The starting design was a 67-residue minibinder modelled against a bacterial putative restriction endonuclease domain-containing protein.

Target sequence: MAAAAPLLASPAGAADAVAADGSEDQLFVVHDVSWEQYEAILAALGDRAGVRVTYCEGVLELMSPGGPHEGRKTILARLVEAYAEEAELPLSGYGSMTVRKRLAQRGVEPDECYVLGTVEDGEIPELAIEIIEKSGTINKLSVYAGLGVPEVWFLKKGKLSIHLLGPDGYAETERSRFLPGLDTAELTEFMVRKGDQTTVVRAWRAMLRNRGRR

Starting binder: MSEAELPDALIKFLLRVDLRFYRRRVRRTGDVEQAYAELQQDKRELAANAGVSEEEVQRKFEEVLAE

The two are predicted to dock like this:
Amino acid sequence: MAAAAPLLASPAGAADAVAADGSEDQLFVVHDVSWEQYEAILAALGDRAGVRVTYCEGVLELMSPGGPHEGRKTILARLVEAYAEEAELPLSGYGSMTVRKRLAQRGVEPDECYVLGTVEDGEIPELAIEIIEKSGTINKLSVYAGLGVPEVWFLKKGKLSIHLLGPDGYAETERSRFLPGLDTAELTEFMVRKGDQTTVVRAWRAMLRNRGRR
Amino acid sequence: MSEAELPDALIKFLLRVDLRFYRRRVRRTGDVEQAYAELQQDKRELAANAGVSEEEVQRKFEEVLAE
């Protein structure tokens, strides 16, 4: 009773940690993780924000994205969604929805994911998007191939790559099948623009409208 | 690894994430008491979800702070 921990009774104790926040992604890798342990870890994380989990054949990787990662994810998603609105595509986004299959021994929480139309509970997304600031141990394309995701985008060092799942695995392509009118060079240019997000998105929409594109 | 227990290194990783959010909340709002309350809630949830005691989580948190 008298030994109530001072840290529990004192906000100042916790505030003495480190003043600066980390701007880099943080990665943690565990080997020899069973499927049951993976599911237990997902349950232990609950609704916790700021951690993404990837699992592949006994390897578990946790990633906590830094500010630049989150910023790039947010602007990319807004540009994609704005494009779909202007092109009148029936796009639905599902965020970092966990996608996993026990038989494939694979699970992932993408940075963002989309379908055309809507999906029923338990279906996989048609497009997954990954922001790569720090390379992890797990090959993300191997994970997505085992889950059957038709199209995967990586954004790494300002370069967007689009991967389509075929009979022999993923092949890189210049044009999205999911968003066929989208010019990836134009998208990338808008992603790296300086300025506030809403100004960039407004300029993107204006460019799309000026072309009369759908 | 035990089905019911998380390894110490994973618990410490999650506590570093909690600490990062705490720092951001303090910087953004200046409300140290609210940020601290949220941190304590995050630690309680971690203990409950990981099947370990709050005292054990607190010891691991003190190790993280000492880094």
């Amino acid at each position: 009773m008298a030994a109530a921990a001072p840290l529990l009774a004192s906000p100042a104790g916790a505030a003495d940690a480190v003043a600066a926040d980390g701007s880099e992604d943080q990665l943690f890798v565990v080997h020899d993780v069973s499927w049951e342990q993976y599911e237990a870890i997902l349950a232990a994380l609950g609704d916790r924000a700021g951690v993404r989990v990837t699992y592949c054949e006994g390897v578990l990787e946790l990633m906590s994205p830094g500010g630049p990662h989150e910023g790039r994810k947010t602007i990319l998603a807004r540009l994609v969604e704005a494009y779909a609105e202007e092109a009148e595509l029936p796009l639905s986004g599902y965020g970092s929805m966990t996608v996993r299959k026990r038989l494939a021994q694979r699970g992932v929480e993408p940075d963002e994911c989309y379908v055309l139309g809507t999906v029923e509970d338990g279906e996989i997304p048609e497009l997954a998007i990954e922001i790569i600031e720090k390379s992890g141990t797990i090959n993300k394309l191997s994970v997505y191939a085992g889950l059957g995701v038709p199209e995967v985008w990586f954004l790494k060092k300002g370069k967007l790559s689009i991967h389509l799942l075929g009979p022999d695995g993923y092949a890189e392509t210049e044009r999205s099948r999911f968003l066929p009118g989208l010019d990836t060079a134009e998208l990338t240019e808008f992603m790296v623009r300086k300025g506030d997000q809403t100004t960039v998105v407004r300029a993107w929409r204006a460019m799309l409208r000026n072309r009369g594109r759908r | 690894m035990s089905e019911a227990e998380l390894p110490d290194a994973l618990i410490k990783f999650l506590l570093r994430v909690d600490l990062r959010f705490y720092r951001r909340r303090v910087r953004r709002t200046g409300d140290v008491e609210q940020a601290y309350a949220e941190l304590q809630q995050d630690k309680r949830e971690l203990a409950a979800n990981a099947g370990v005691s709050e005292e054990e989580v607190q010891r691991k948190f003190e190790e993280v702070l000492a880094e």

All structures were computed, and every effect on binding reported here came from calculation rather than experiment.

The binder's first helix lay across the target's strands and an adjoining helix. Binder A9, L10 and F13 gathered around target F28, with L10 and F13 also reaching target L62. Further along, binder L14 met target L45 and R48, V17 met target V51, and D18 formed a salt bridge with target R48. Binder R20 hydrogen-bonded to target S64 and nearby backbone. From the second helix, Y36 rested on target L8 and N49 on target A44. Each trial was compared with the parent sequence, the best design up to that point.

## Trial 1: N49G and A50F

With N49G and A50F, the binder's predicted hold on the target tightened. Glycine gave up the hydrogen bond from binder N49 to the backbone of target A44, while F50 packed against A44, which the alanine had only grazed. An aromatic ring may cover this small nonpolar residue better, although the two effects were not separated here. Both replacements were carried forward.

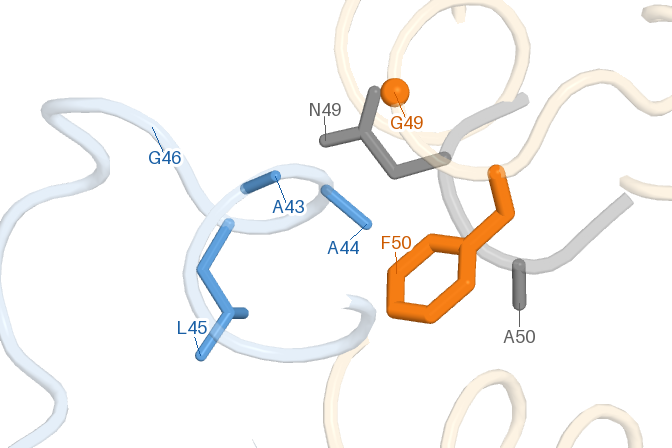
Binder N49G and A50F beside target A43, A44, L45 and G46, with old side chains in gray, new ones in orange and target residues in blue. Only one of the repeated predictions is pictured each time, with dashes for its possible hydrogen bonds; the discussion ignores those that don't recur across predictions.

## Trial 2: R16T and V17T

Under R16T and V17T, the computed affinity moved downward. Binder position 16 only brushed target Q26 either way. V17 had packed against target V51 and S64, whereas T17 made only glancing contacts, and binder R20 lost its hydrogen bond to the target P65 backbone. A hydroxyl may suit the surface near V51 less well than a methyl group. Neither replacement was kept.

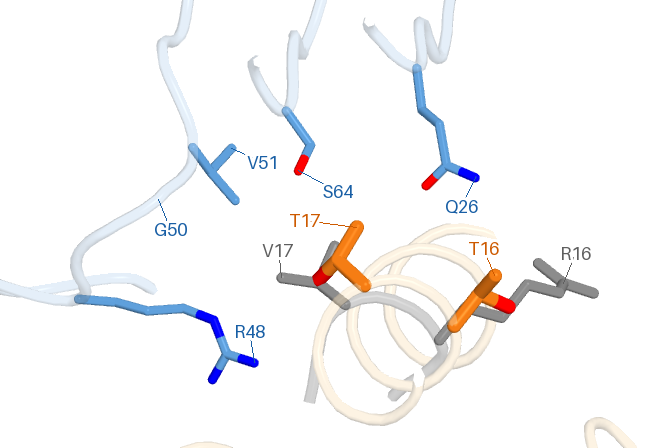
Binder R16T and V17T with target Q26, R48, G50, V51 and S64.

## Trial 3: D18L and E67Q

The predicted outcome of D18L and E67Q was a large loss of binding. Leucine could not continue the salt bridge from binder D18 to target R48 and found no other lasting contact. Binder L14 also lost its packing on R48. Since binder position 67 had no stable contact in either form, the missing charge pair was the likelier cause. The parent sequence was retained.

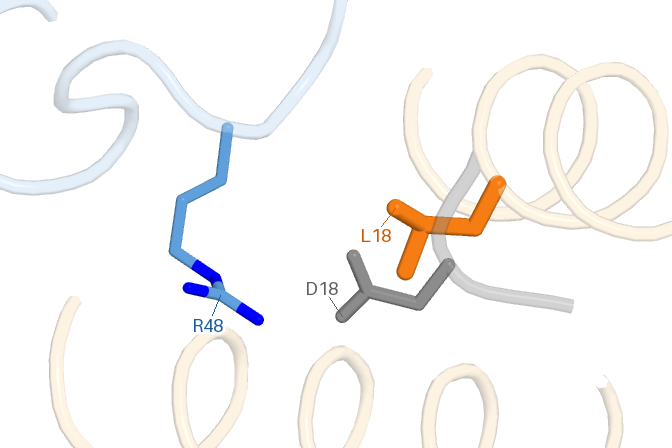
Binder D18L with target R48.

## Trial 4: F13L and Y22F

With F13L and Y22F, the modelled hold loosened greatly. Binder F13 had spanned target Q26, L27, F28 and L62, and Y22 had rested on target L8. The variant could not be placed reliably on the target, so its contacts were unknown. Either the smaller side chain at 13 or the missing hydroxyl at 22 could have contributed. Both were discarded.

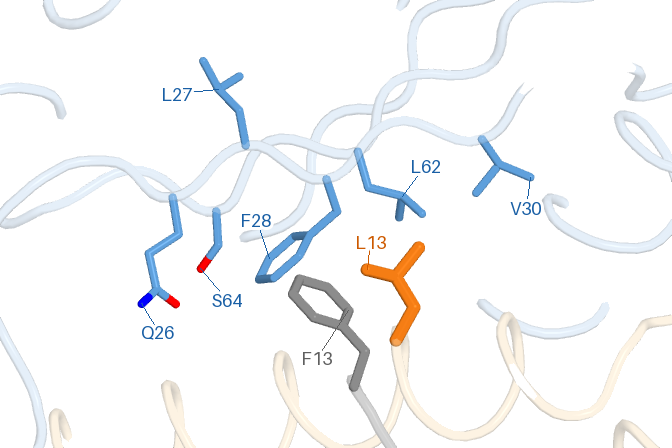
Binder F13L with target Q26, L27, F28, V30, L62 and S64.

## Trial 5: L10I

Under L10I, the predicted affinity moved upward. Isoleucine kept the packing on target F28 and I41 but no longer met L62 in this model. The binder shifted, and its R20 gained hydrogen bonds to target Q26 and S64. Isoleucine branches closer to the backbone than leucine, so its shape may have reseated the helix to the benefit of these polar contacts. L10I entered the parent sequence.

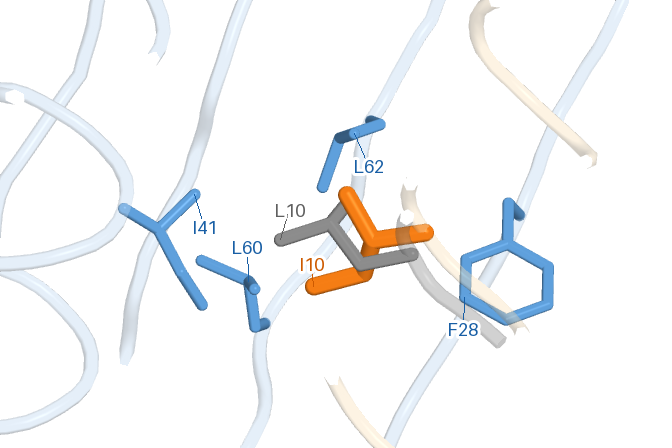
Binder L10I with target F28, I41, L60 and L62.

## Trial 6: L14F and R23H

The outcome of L14F and R23H was a computed loss of binding. Binder F14 kept target L45 and V51 and added R48. H23 left target A17 for L8, A9 and S10, hydrogen-bonding to the A9 backbone. However, the binder moved, separating its I10 from target F28 and its F13 from target L27. The new contacts may have come at the expense of more valuable packing on the strands. Neither replacement was kept.

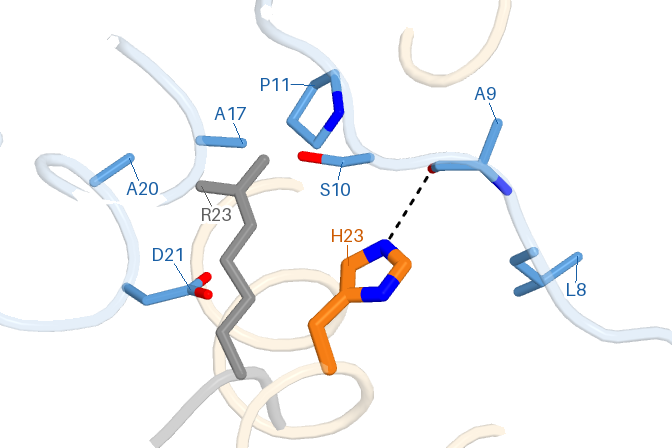
Binder R23H with target L8, A9, S10, P11, A17, A20 and D21.

## Trial 7: P7L and R27A

With P7L and R27A, the predicted hold tightened. Binder position 7 had no lasting contact before or after, and A27 gave up the arginine's packing on target V18 and D21. In the shifted complex, binder L19 and Y22 packed on target L8, and Y22 hydrogen-bonded to the target P6 backbone. The benefit appeared indirect, perhaps through this grip on the target's N-terminal loop or through removal of a proline from the first helix. Both were carried forward.

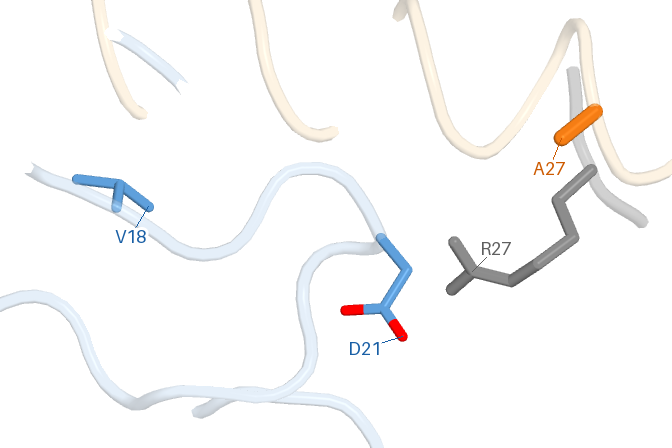
Binder R27A with target V18 and D21.

## Trial 8: D42H

Under D42H, the computed affinity was essentially unmoved. Both aspartate and histidine at this position in the binder's second helix made only slight contact with target R48. The negative charge therefore seemed to contribute little from this distance. The parent sequence kept D42.

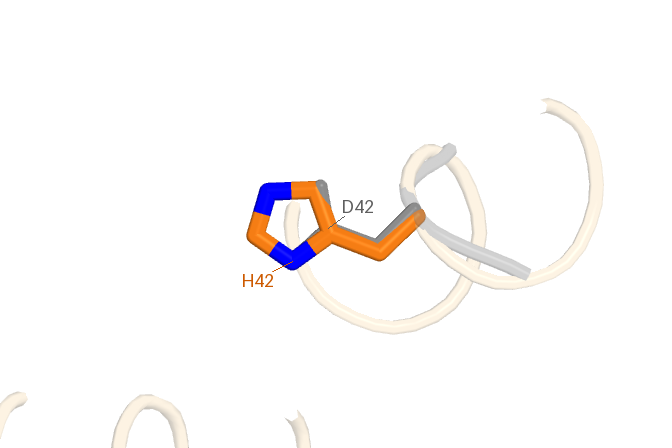
Binder D42H, with no target residue near enough to be drawn.

## Trial 9: R24E and F50I

The predicted outcome of R24E and F50I was a large loss of binding. Binder R24 had skimmed target G22, P65 and G67, whereas the glutamate made no stable contact. I50 still packed on target A44. The binder shifted, and its L19, Y22 and V32 lost contacts with target L8, P6 and L7, respectively. Charge reversal, loss of the ring, or both may have unseated it. The pair was discarded.

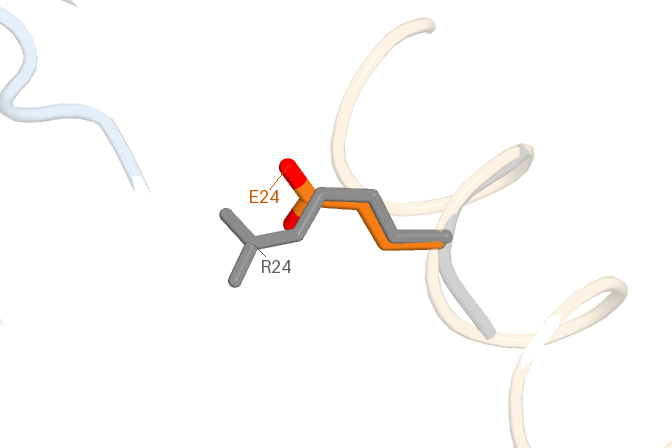
Binder R24E, with the old binder superimposed on the new pose and no target residue near enough to be drawn.

## Trial 10: F50M

With F50M alone, the modelled hold loosened greatly. Methionine still packed on target A44, while binder Y22 lost its hydrogen bond to the target P6 backbone. These changes did not readily explain so large an effect. The trial did isolate position 50, suggesting that a broad, rigid ring supplied something a flexible hydrophobic chain could not. F50 was retained.

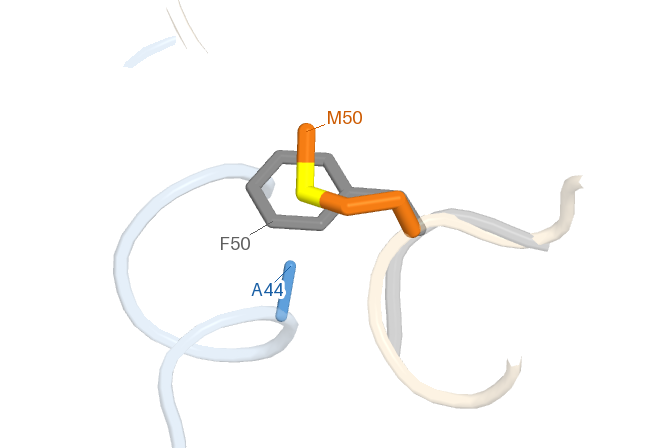
Binder F50M with target A44.

## Trial 11: A9F and L46N

Under A9F and L46N, the predicted affinity moved sharply downward. Binder F9 packed on target F28, as alanine already had, and N46 hydrogen-bonded to target R48, which leucine had scarcely reached. Binder L19, Y22 and V32 again lost contacts with the target's N-terminal loop. Extra bulk at 9, or a polar residue weakening the binder's own helix packing at 46, might have been responsible. Neither was kept.

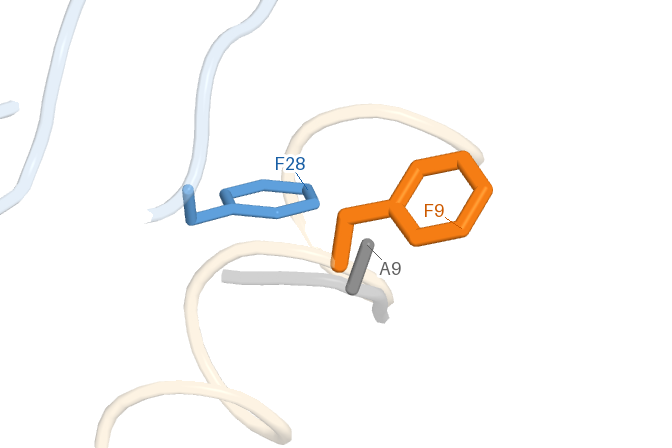
Binder A9F with target F28.

## Trial 12: V32P and G49W

The outcome of V32P and G49W was a large computed loss of binding. Binder V32 had packed on target A5 and L7, but proline only grazed A5. W49 lay against target R48, where glycine had merely brushed A44. Proline lacks the backbone hydrogen needed for helical bonding and may have distorted the second helix, while tryptophan may have been too bulky. The parent sequence was retained.

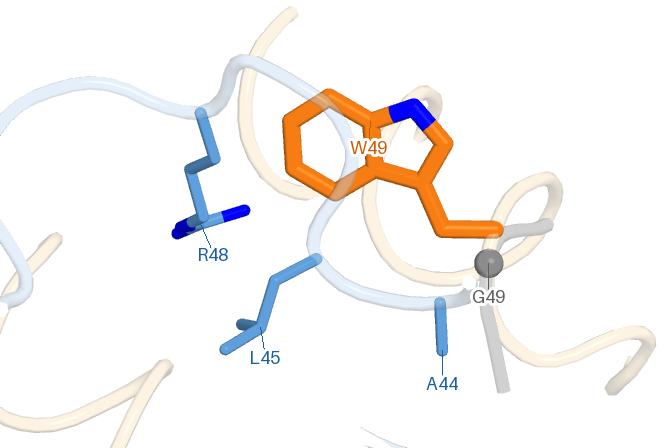
Binder G49W with target A44, L45 and R48.

## Trial 13: G49L and E67I

With G49L and E67I, the predicted hold loosened greatly. Binder L49 packed on target A44, while position 67 remained marginal near target A12. Binder L14 lost target V51, and R20 lost its hydrogen bond to target Q26. Together with the tryptophan variant, this suggested that bulk at 49 was unfavorable, though neither trial isolated it. Both replacements were discarded.

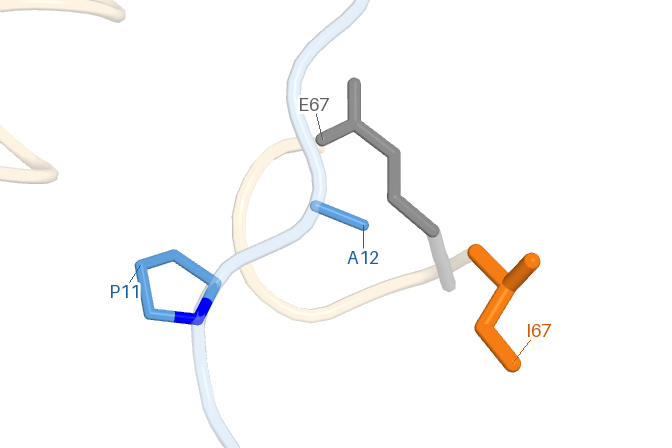
Binder E67I with target P11 and A12.

## Trial 14: E3Y and L6M

Under E3Y and L6M, the computed affinity moved upward. Binder Y3 packed against target Q37, which glutamate had hardly reached, and M6 added target V33 to the existing V30 contact. The ring and the longer, flexible methionine plausibly extended coverage at this end of the first helix, although binder V17 lost target V51 and V32 lost target L7. Both entered the parent sequence.

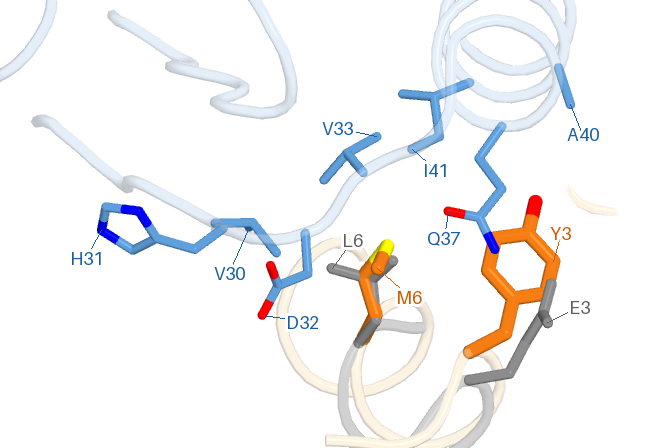
Binder E3Y and L6M with target V30, H31, D32, V33, Q37, A40 and I41.

## Trial 15: F13P and R23H

The predicted outcome of F13P and R23H was a large loss of binding. Binder P13 kept only target F28, giving up Q26, L27 and L62, and binder Y3 and M6 lost their packing. H23 again engaged target L8, A9 and S10. A proline in mid-helix probably both removed central packing and disturbed the backbone, but a cost from H23 could not be excluded. Neither was kept.

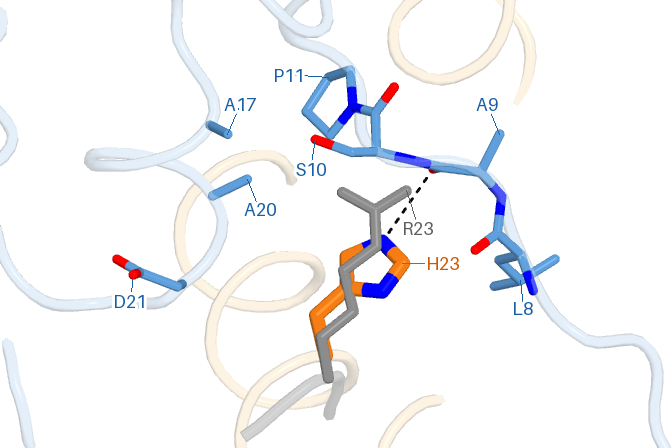
Binder R23H with target L8, A9, S10, P11, A17, A20 and D21.

## Trial 16: F13Y and E38D

With F13Y and E38D, the modelled hold was about the same. Binder Y13 preserved packing on target Q26, F28 and L62, and its hydroxyl hydrogen-bonded to the backbone of target Q26 and S64. Binder position 38 had no lasting contact in either form. The retained ring seemed sufficient, with the new bonds perhaps only repaying the cost of burying a hydroxyl. The parent sequence stayed unchanged.

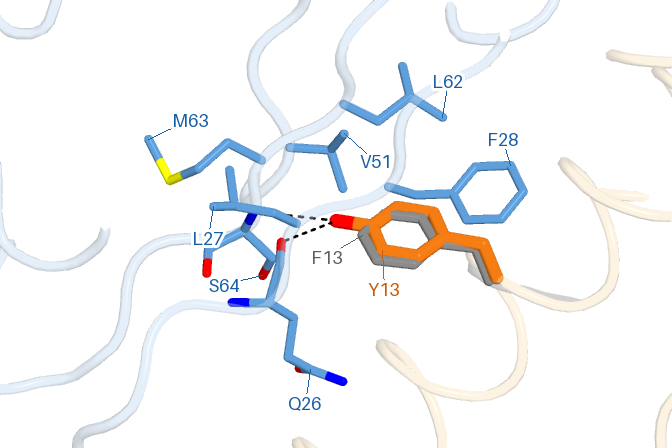
Binder F13Y with target Q26, L27, F28, V51, L62, M63 and S64.

## Trial 17: L7R and F61P

Under L7R and F61P, the predicted affinity moved downward. Binder R7 lost the leucine's faint contact with target I41. F61 had packed on target L8, whereas P61 only brushed target P6, and the binder shifted. Losing the ring and placing proline in the third helix offered a plausible, unisolated explanation. Both replacements were discarded.

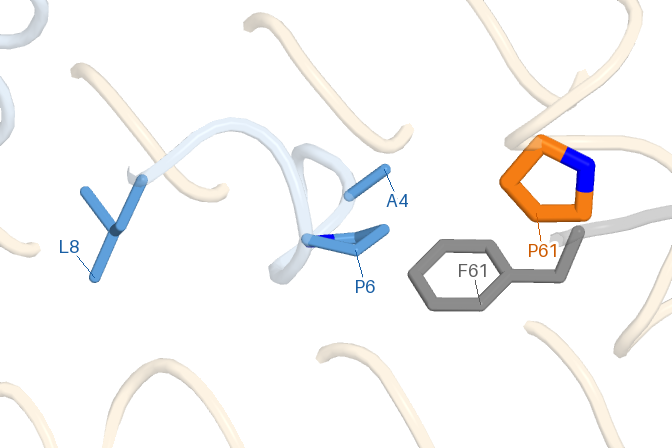
Binder F61P with target A4, P6 and L8.

## Final design and target preferences

The best design came from trial 14 and carried E3Y, L6M, P7L, L10I, R27A, N49G and A50F. Its interface was modelled with confidence, and its predicted binding was far better than that of the starting design.

Final binder: MSYAEMLDAIIKFLLRVDLRFYRRRVARTGDVEQAYAELQQDKRELAAGFGVSEEEVQRKFEEVLAE

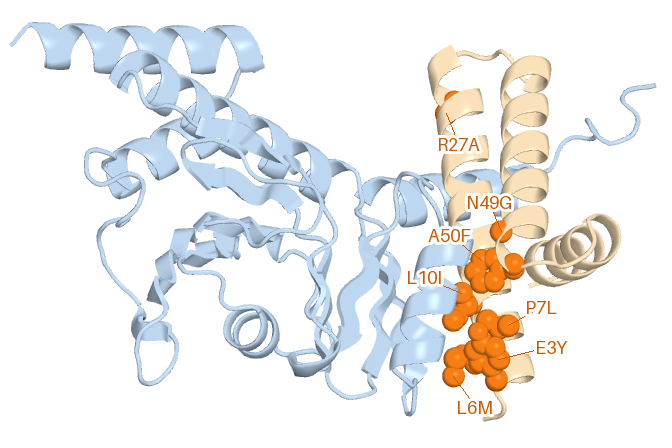
The whole final complex, with the target in pale blue, the binder in pale orange and side chains that differ from the start as orange spheres.

The predictions favored a helix presenting nonpolar side chains to target F28, I41 and L62. These were an aromatic ring at binder position 13 and isoleucine at 10, flanked by alanine at 9 and by leucine at 14 against target L45 and V51. Tyrosine at 3 and methionine at 6 together extended the interface to target Q37, V30 and V33. The favored polar anchors were an acidic residue at 18, paired with target R48, and arginine at 20, bonding to target Q26, S64 and neighboring backbone. Near target A44, the models preferred phenylalanine at 50 with glycine beside it, while binder Y22 and F61 covered target L8.

The predictions argued most directly against exchanging the ring at 50 for methionine. With less certainty, because these replacements came in pairs, they also disfavored losing the ring at 13 or the charge at 18, a polar residue at 17, bulk at 9, 14 or 49, histidine at 23, and prolines within helices. Added contacts generally brought no predicted benefit when established ones were lost on the target's strands or N-terminal loop.